Reading a nanobody interface on an OmpR/PhoB-type domain

The target is an OmpR/PhoB-type domain-containing protein from Streptomyces; domains of this family typically bind DNA in bacterial response regulators. The binder is a nanobody of 119 residues, numbered sequentially along the chain. Structures and binding outcomes here are all computed, not measured, and only experiments could confirm them.

Target sequence: MLVARLRALARRAAAVAPPVLAGSDLSLDVAGRVCRRAGARVELTPREFAVLELLARRAGQAVSKTDLLYHAWPDEAVDPNLVEAHVSALRKKVDAAFHRKSLQTVRGIGYRLVDDRERD

Starting binder sequence: QVQLVESGGGLVQPGGSLRLSCAASGSISSNDIVGWYRQAPGEQRESVASMLDPNILDYADSVKGRFTISRDNAKNTVALQMNSLKPEDTAVYYCHALVQRGDRYTHYWGQGTQVTVSS

The two are predicted to dock like this:
């Protein structure tokens, strides 16, 4: 029990600046609530930003719909389908608009943000 | 190409109501994202209300319960009913659409309409 709790804290600290955010053309200024892809500002709603922020903080890892729901709607009793709709909107705004596929569905688990750029 | 033209802005007293309308000149499907953003002087543009799909609406917390986004696909229009207006709602309001063009989505913005809430 104590070891599992210590590992959870260590994972949270390591996710402060994940490699996907550092090396990607997708960037989030969390304090300013600004998203950019390929240098262009991407206009997100507050809930879209919250969903993307958790995916980016855990980049490369699958994030469950439940974790996304509690992160973006922390004190609300809402339909879980809100996560699906917001991920769909994010795909349109940060992927399809830029011909990218960085937001992945992980069947049976949830969603994952990756750096989809191939090496030049 | 899609053009978006806003109307319905103006001067209104606190507690008043306005209805903004956005006419689109071009095809916007029911699955495209439409919405309203606003920008006050010296501020960044912020989301006000979005329709992510026919059944999912997303409002800024500051307007929830006071503003209502609606869409008429037959008339190709998007509306924002704004009730209980406050001085803090003073801004230029922009219509926005994210429209599928082939295998990608393109952002379209209107020119904006001024809303001023003042006694």
């Amino acid at each position: 029990m104590l070891v599992a709790r210590l590992r959870a804290l260590a994972r949270r600290a390591a996710a402060v600046a994940p490699p996907v955010l550092a090396g990607s053309d997708l960037s989030l200024d969390v304090a300013g609530r600004v998203c950019r892809r390929a240098g262009a500002r991407v206009e997100l709603t507050p809930r879209e930003f919250a969903v993307l922020e958790l995916l980016a903080r855990r980049a490369g890892q699958a994030v469950s719909k439940t974790d996304l729901l509690y992160h973006a709607w922390p004190d609300e009793a809402v339909d879980p389908n809100l996560v699906e709709a917001h991920v769909s909107a994010l795909r349109k705004k940060v992927d399809a608009a830029f011909h990218r596929k960085s937001l992945q569905t992980v069947r049976g688990i949830g969603y994952r943000l990756v750096d989809d750029r191939e090496r030049d | 190409q899609v053009q978006l033209v806003e109307s319905g802005g103006g001067l209104v007293q606190p507690g008043g109501s306005l209805r903004l309308s956005c006419a689109a000149s071009g095809s916007i499907s029911s699955n495209d994202i439409v919405g309203w953003y606003r920008q006050a002087p010296g501020e960044q543009r912020e989301s006000v209300a979005s329709m992510l799909d026919p059944n999912i609406l997303d409002y800024a917390d500051s307007v929830k319960g006071r503003f209502t986004i609606s869409r008429d696909n037959a008339k190709n229009t998007v509306a924002l009913q704004m009730n209980s207006l406050k001085p803090e709602d003073t801004a230029v309001y922009y219509c926005h659409a994210l429209v599928q063009r082939g295998d990608r989505y393109t952002h379209y913005w209107g020119q904006g309409t001024q809303v001023t809430v003042s006694s």

In the starting model, the binder sits across a target helix and a nearby loop. On the helix side, binder I33 (CDR1) rests on target A89 and K92, and the backbone of binder N31 hydrogen-bonds to K92. Binder L52 (CDR2) lies against H86 and A89, and I56 against L82 and A85. From CDR3, L98 covers K92 and K93, Y105 covers K92 and A96, and R104 reaches H99. On the loop side, the binder's framework does much of the work: Y37 and W109 contact target E43, R45 forms a salt bridge with E43, Q44 hydrogen-bonds to R41, and S47 contacts T45. Binder D58 hydrogen-bonds to T45 and H86, while D61 forms a salt bridge with R47. Binder K64 sits near R47, two positive charges close together.

This design is the first reference. Each trial mutates the current reference, and a mutant replaces it only if it is predicted to bind better.

In trial 1 a change is made to the binder: D53->S, in CDR2. The predicted outcome for binding is a decline, so the reference stays. D53 only grazes target A85, and the serine variant cannot be placed reliably. So slight a contact does not explain the loss.

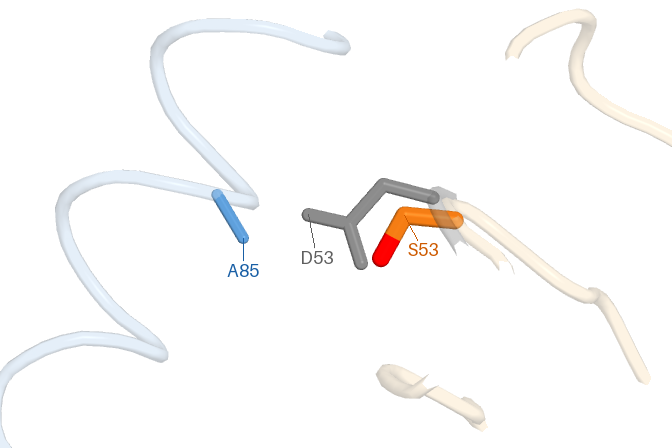
Close-up of D53->S near target A85, with the old side chain gray, the new one orange and the target blue. Here and below, any dashes link polar atoms that lie close in one sampled model; the description keeps to bonds found in a majority of the models.

In trial 2, engineered into the reference, the L98->V and Q100->K mutations are predicted to tighten binding to the target by a large margin. Both are in CDR3, and the double mutant becomes the new reference. V98 keeps the contact with target K92 and K93, while residue 100 has no steady contact before or after. Elsewhere, I33 now also reaches K93, R45 lies against E43, and the H107 side chain hydrogen-bonds to the backbone of K93. These added contacts may account for the gain, but the two mutations came together and cannot be credited separately.

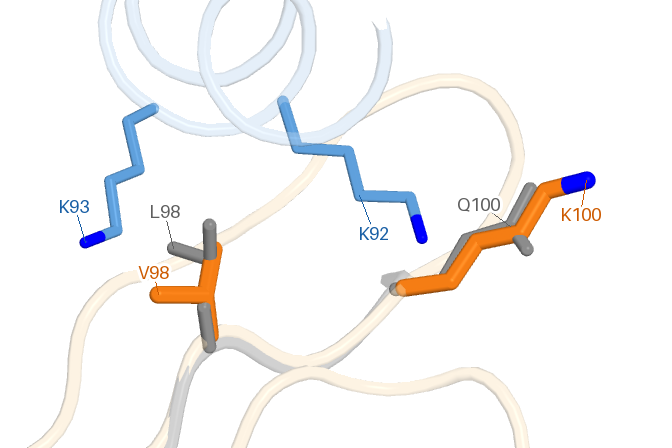
Close-up of L98->V and Q100->K, with target K92 and K93.

In trial 3 the binder with S50->P and Y105->Q should, by prediction, bind the target far less avidly than the reference, which is kept. S50 (CDR2) has only a marginal contact with target T45. Y105 (CDR3) lies over K92 and A96, and glutamine has no aromatic ring to replace it, which probably hurts. The model gives no dependable position for the pair, so their shares stay unknown.

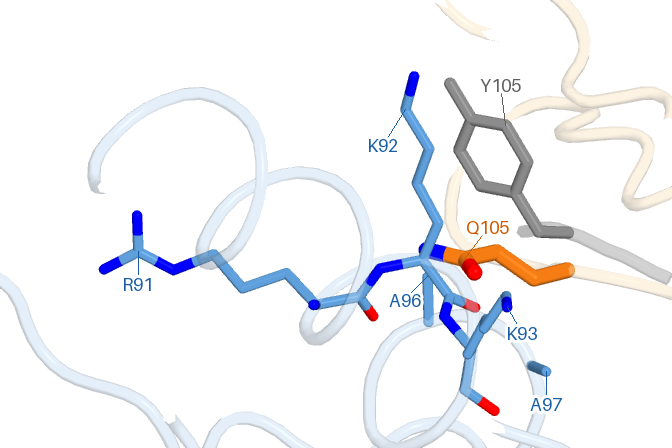
Close-up of Y105->Q, laid onto the earlier design's pose, with target R91, K92, K93, A96 and A97.

In trial 4, with L52->P and H107->N, the binder is predicted to bind the target about as tightly as the reference, which is not replaced. The contacts would suggest otherwise. P52 makes only faint contacts around H86 and A89, where leucine sat firmly, and N107 loses the hydrogen bond to the K93 backbone. Y37 also loses a hydrogen bond to K93, R45 its contact with E43, and V98 its contact with K92, while D58 comes near the like-charged E48. Nothing in the modelled contacts explains why binding holds up.

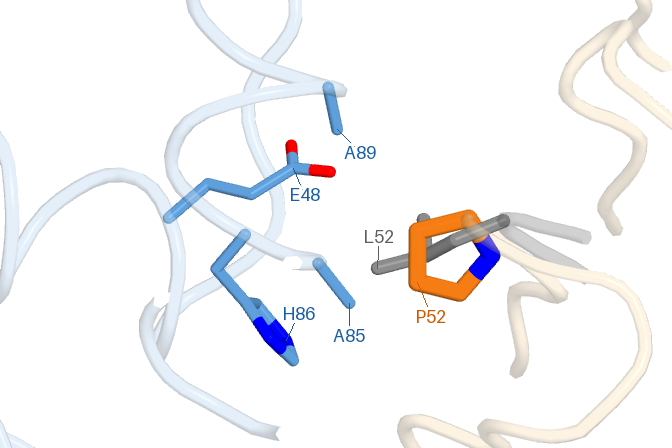
Close-up of L52->P, with target E48, A85, H86 and A89.

In trial 5, D103->E and T106->V in the binder, when compared with the reference, produce tighter predicted binding, and the pair is carried forward. Both positions are in CDR3, and neither touches the target steadily before or after. D103->E keeps the negative charge, and T106->V swaps a polar side chain for an apolar one of similar size. Any benefit may be indirect, through the loop itself, but the contacts do not show it.

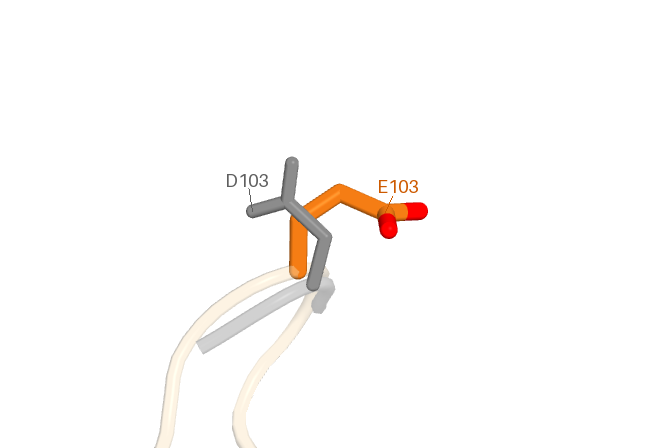
Close-up of D103->E, with no target residue near enough to be drawn.

In trial 6 a change is made to the binder: V98->E and H107->L. The predicted outcome for binding is a large decline, and the reference stays. V98 sits against target K92 and K93, and H107 hydrogen-bonds to the K93 backbone. Glutamate could in principle pair with a lysine, but here any such attraction evidently does not make up for what is lost. Leucine cannot make the histidine's hydrogen bond, though trial 4 lost that bond too without a predicted penalty. The two effects cannot be separated.

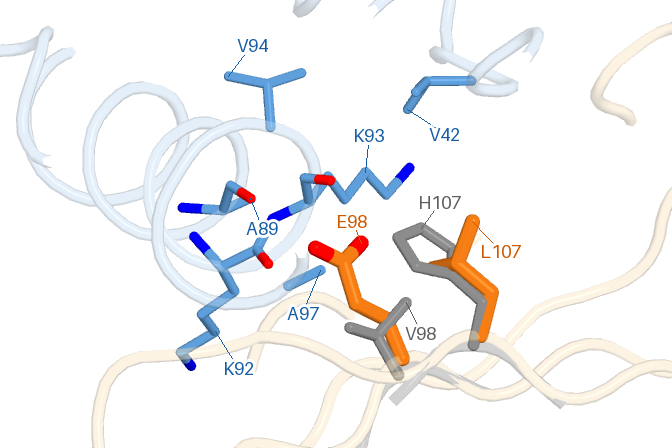
Close-up of V98->E and H107->L, laid onto the earlier design's pose, with target V42, A89, K92, K93, V94 and A97.

In trial 7, engineered into the reference, the V98->Q and R104->T mutations are predicted to loosen binding to the target severely, and they are dropped. Glutamine is larger and more polar than the valine resting on K92 and K93, which may spoil that contact. R104 hydrogen-bonds to target H99, which the shorter threonine may not reach. Which change matters more is left open.

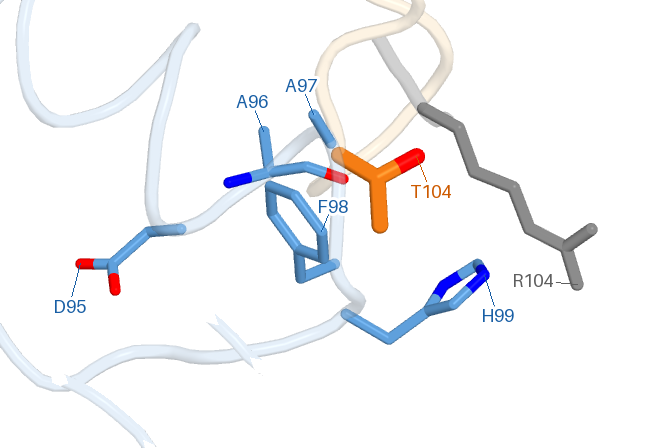
Close-up of R104->T, laid onto the earlier design's pose, with target D95, A96, A97, F98 and H99.

In trial 8 the binder with L52->T should, by prediction, bind the target far less avidly than the reference, which stays. This single mutation isolates one position. Leucine rests on target H86 and A89; threonine is smaller and more polar, so it probably fills that apolar contact poorly.

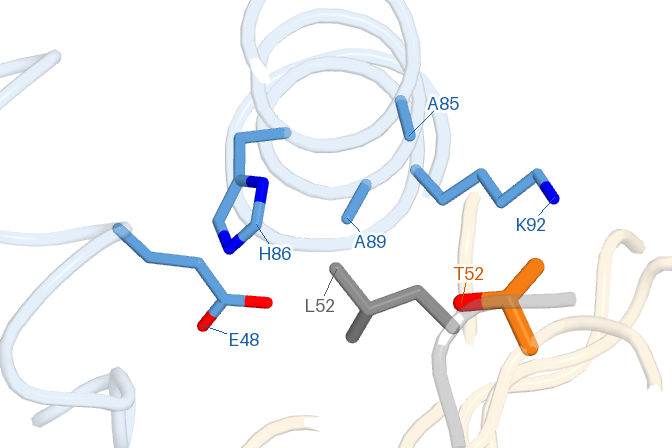
Close-up of L52->T, laid onto the earlier design's pose, with target E48, A85, H86, A89 and K92.

In trial 9, with L52->D, the binder is predicted to bind the target much less tightly, and the reference stands. Aspartate puts a charge where leucine makes an apolar contact with A89 and H86, a likely reason for the loss.

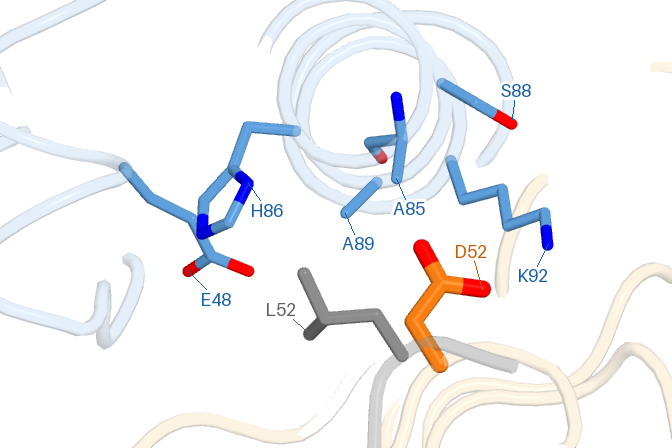
Close-up of L52->D, laid onto the earlier design's pose, with target E48, A85, H86, S88, A89 and K92.

In trial 10, L52->Y and H96->Y in the binder, when compared with the reference, produce far looser predicted binding, and neither is kept. Tyrosine is much bulkier than leucine and may not fit against H86 and A89. H96, in CDR3, has only a glancing contact with target K93, but its change could still contribute.

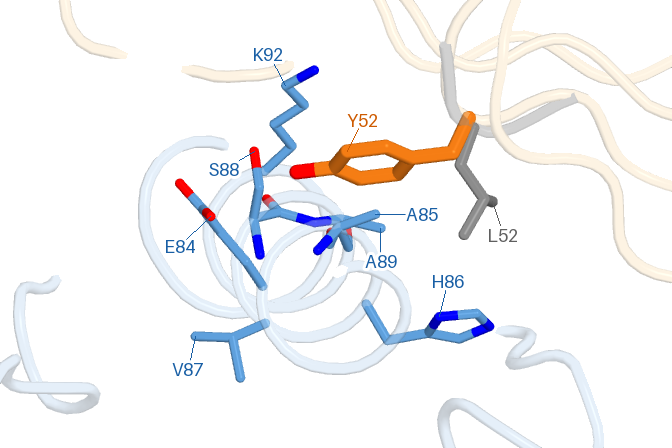
Close-up of L52->Y, laid onto the earlier design's pose, with target E84, A85, H86, V87, S88, A89 and K92.

In trial 11 a change is made to the binder: L52->P and Y105->W. The predicted outcome for binding is a large decline, so the reference is unchanged. Y105 now covers target K92, A96 and A97. Tryptophan keeps an aromatic ring but is larger, and proline gives up leucine's flexible side chain. Either could be at fault.

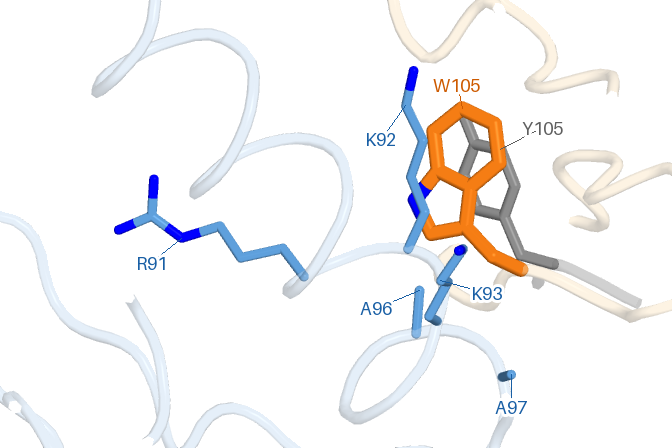
Close-up of Y105->W, laid onto the earlier design's pose, with target R91, K92, K93, A96 and A97.

In trial 12, engineered into the reference, the L52->F mutation is predicted to loosen binding to the target greatly, and it is rejected. Phenylalanine is as apolar as one could ask, so apolar character alone does not seem to be enough beside H86 and A89. Its larger, flat ring probably fits less well than leucine.

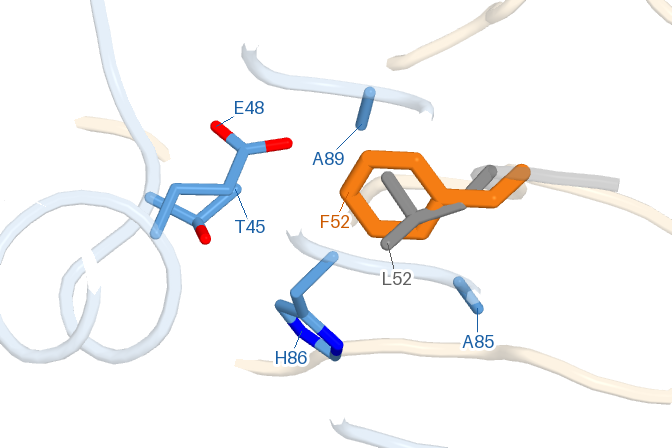
Close-up of L52->F, laid onto the earlier design's pose, with target T45, E48, A85, H86 and A89.

In trial 13 the binder with N31->R and L52->M should, by prediction, bind the target far less avidly than the reference, which remains. N31 bonds to K92 through its backbone, so the new side chain does not remove that group, but it does bring a positive charge near a lysine, a plausible cost. Methionine is apolar and close to leucine in size, so its part in the loss is unclear.

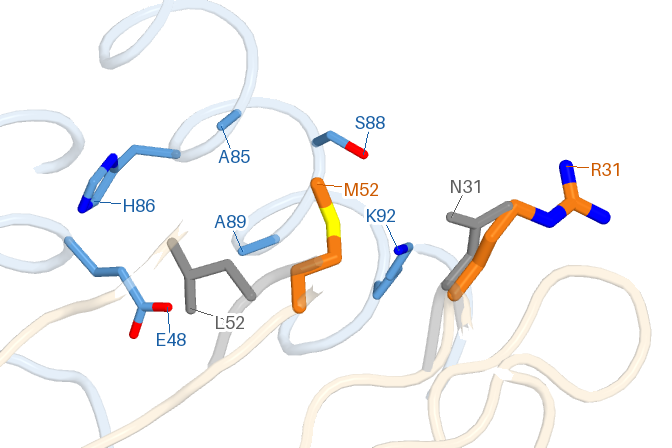
Close-up of N31->R and L52->M, laid onto the earlier design's pose, with target E48, A85, H86, S88, A89 and K92.

In trial 14, with R104->G, the binder is predicted to bind the target more tightly, and the mutant becomes the reference. Arginine's hydrogen bond and contact with H99 disappear, and glycine only brushes A96. The lost contacts cannot explain a gain; they suggest only that the reach to H99 was worth little.

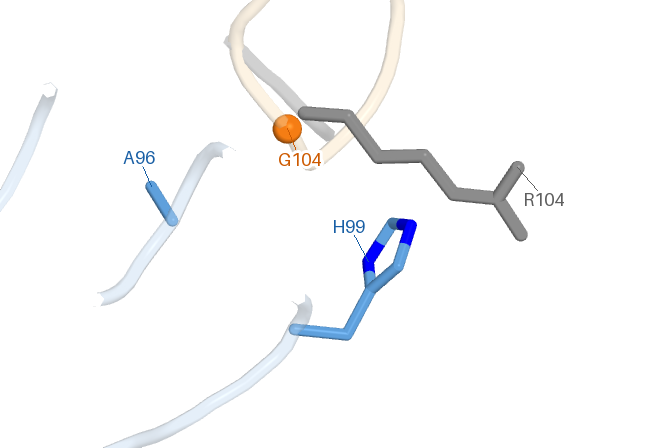
Close-up of R104->G, with target A96 and H99.

In trial 15, L52->P and V98->L in the binder, when compared with the reference, produce far looser predicted binding, and the reference holds. L98 still covers K92 and K93, but P52 has only weak contacts around H86 and A89. Hydrogen bonds to K93 from Y37 and H107 are lost, as is R45's contact with E43. The weaker hold at position 52 may contribute, though trial 4 lost much the same contacts without this penalty.

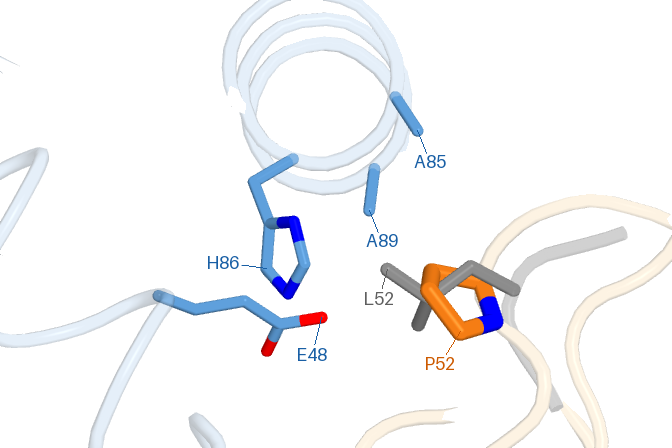
Close-up of L52->P, with target E48, A85, H86 and A89.

In trial 16 a change is made to the binder: L52->T and D58->Q. The predicted outcome for binding is a large decline, and the reference is kept. L52->T alone did as badly in trial 8, so it may suffice here. Glutamine also removes the negative charge of D58, which bonds to T45 and H86 and lies near R47, but its separate effect is unknown.

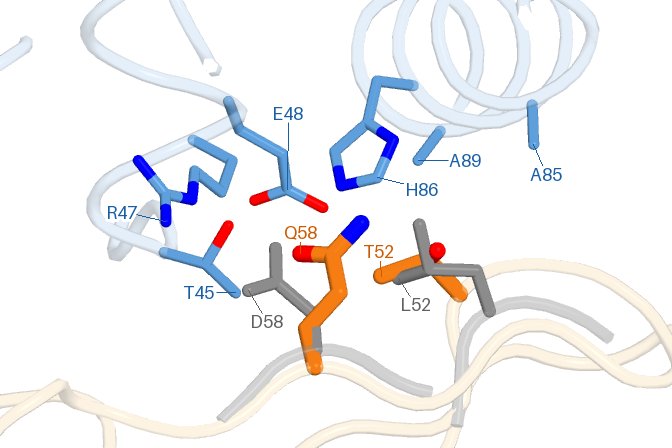
Close-up of L52->T and D58->Q, laid onto the earlier design's pose, with target T45, R47, E48, A85, H86 and A89.

The overall best is therefore the mutant from trial 14. It carries L98->V, Q100->K, D103->E, R104->G and T106->V, and is predicted to bind far better than the starting design.

Final binder sequence: QVQLVESGGGLVQPGGSLRLSCAASGSISSNDIVGWYRQAPGEQRESVASMLDPNILDYADSVKGRFTISRDNAKNTVALQMNSLKPEDTAVYYCHAVVKRGEGYVHYWGQGTQVTVSS

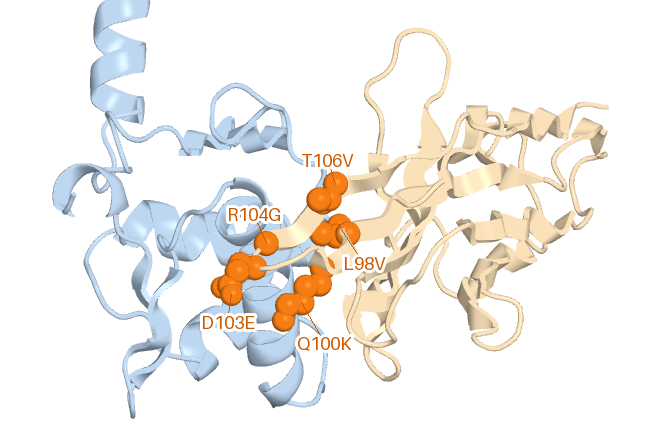
The whole final complex, with the target pale blue, the binder pale orange and the side chains that differ from the start shown as orange spheres.

What does this target want from a binder? The predictions favor a leucine at position 52, set against H86 and A89. Threonine, aspartate and phenylalanine each fail there alone, and tyrosine and methionine fail in pairs. Proline holds level once, beside H107->N, and fails twice in other pairs, so it is a risk. At position 98, they favor a compact apolar side chain over K92 and K93; valine serves well, while glutamate and glutamine appear only in failing pairs. At 105, tyrosine over K92 and A96 is the safe choice, since glutamine and tryptophan were tried only in losing pairs. Position 104 does better with glycine than with arginine, so a contact is not always worth keeping. H107 bonds to the K93 backbone, but trial 4 leaves doubt about how much that matters.

On the loop side, the modelled contacts call for acids facing R47 and T45, as D58 and D61 provide, and for Y37, R45 and W109 around E43. These framework residues were never varied, so their value is inferred from contacts alone. The predictions also favor keeping D53, and they advise caution about adding positive charge near K92. K64, close to R47, remains an untested spot where removing a like charge might help.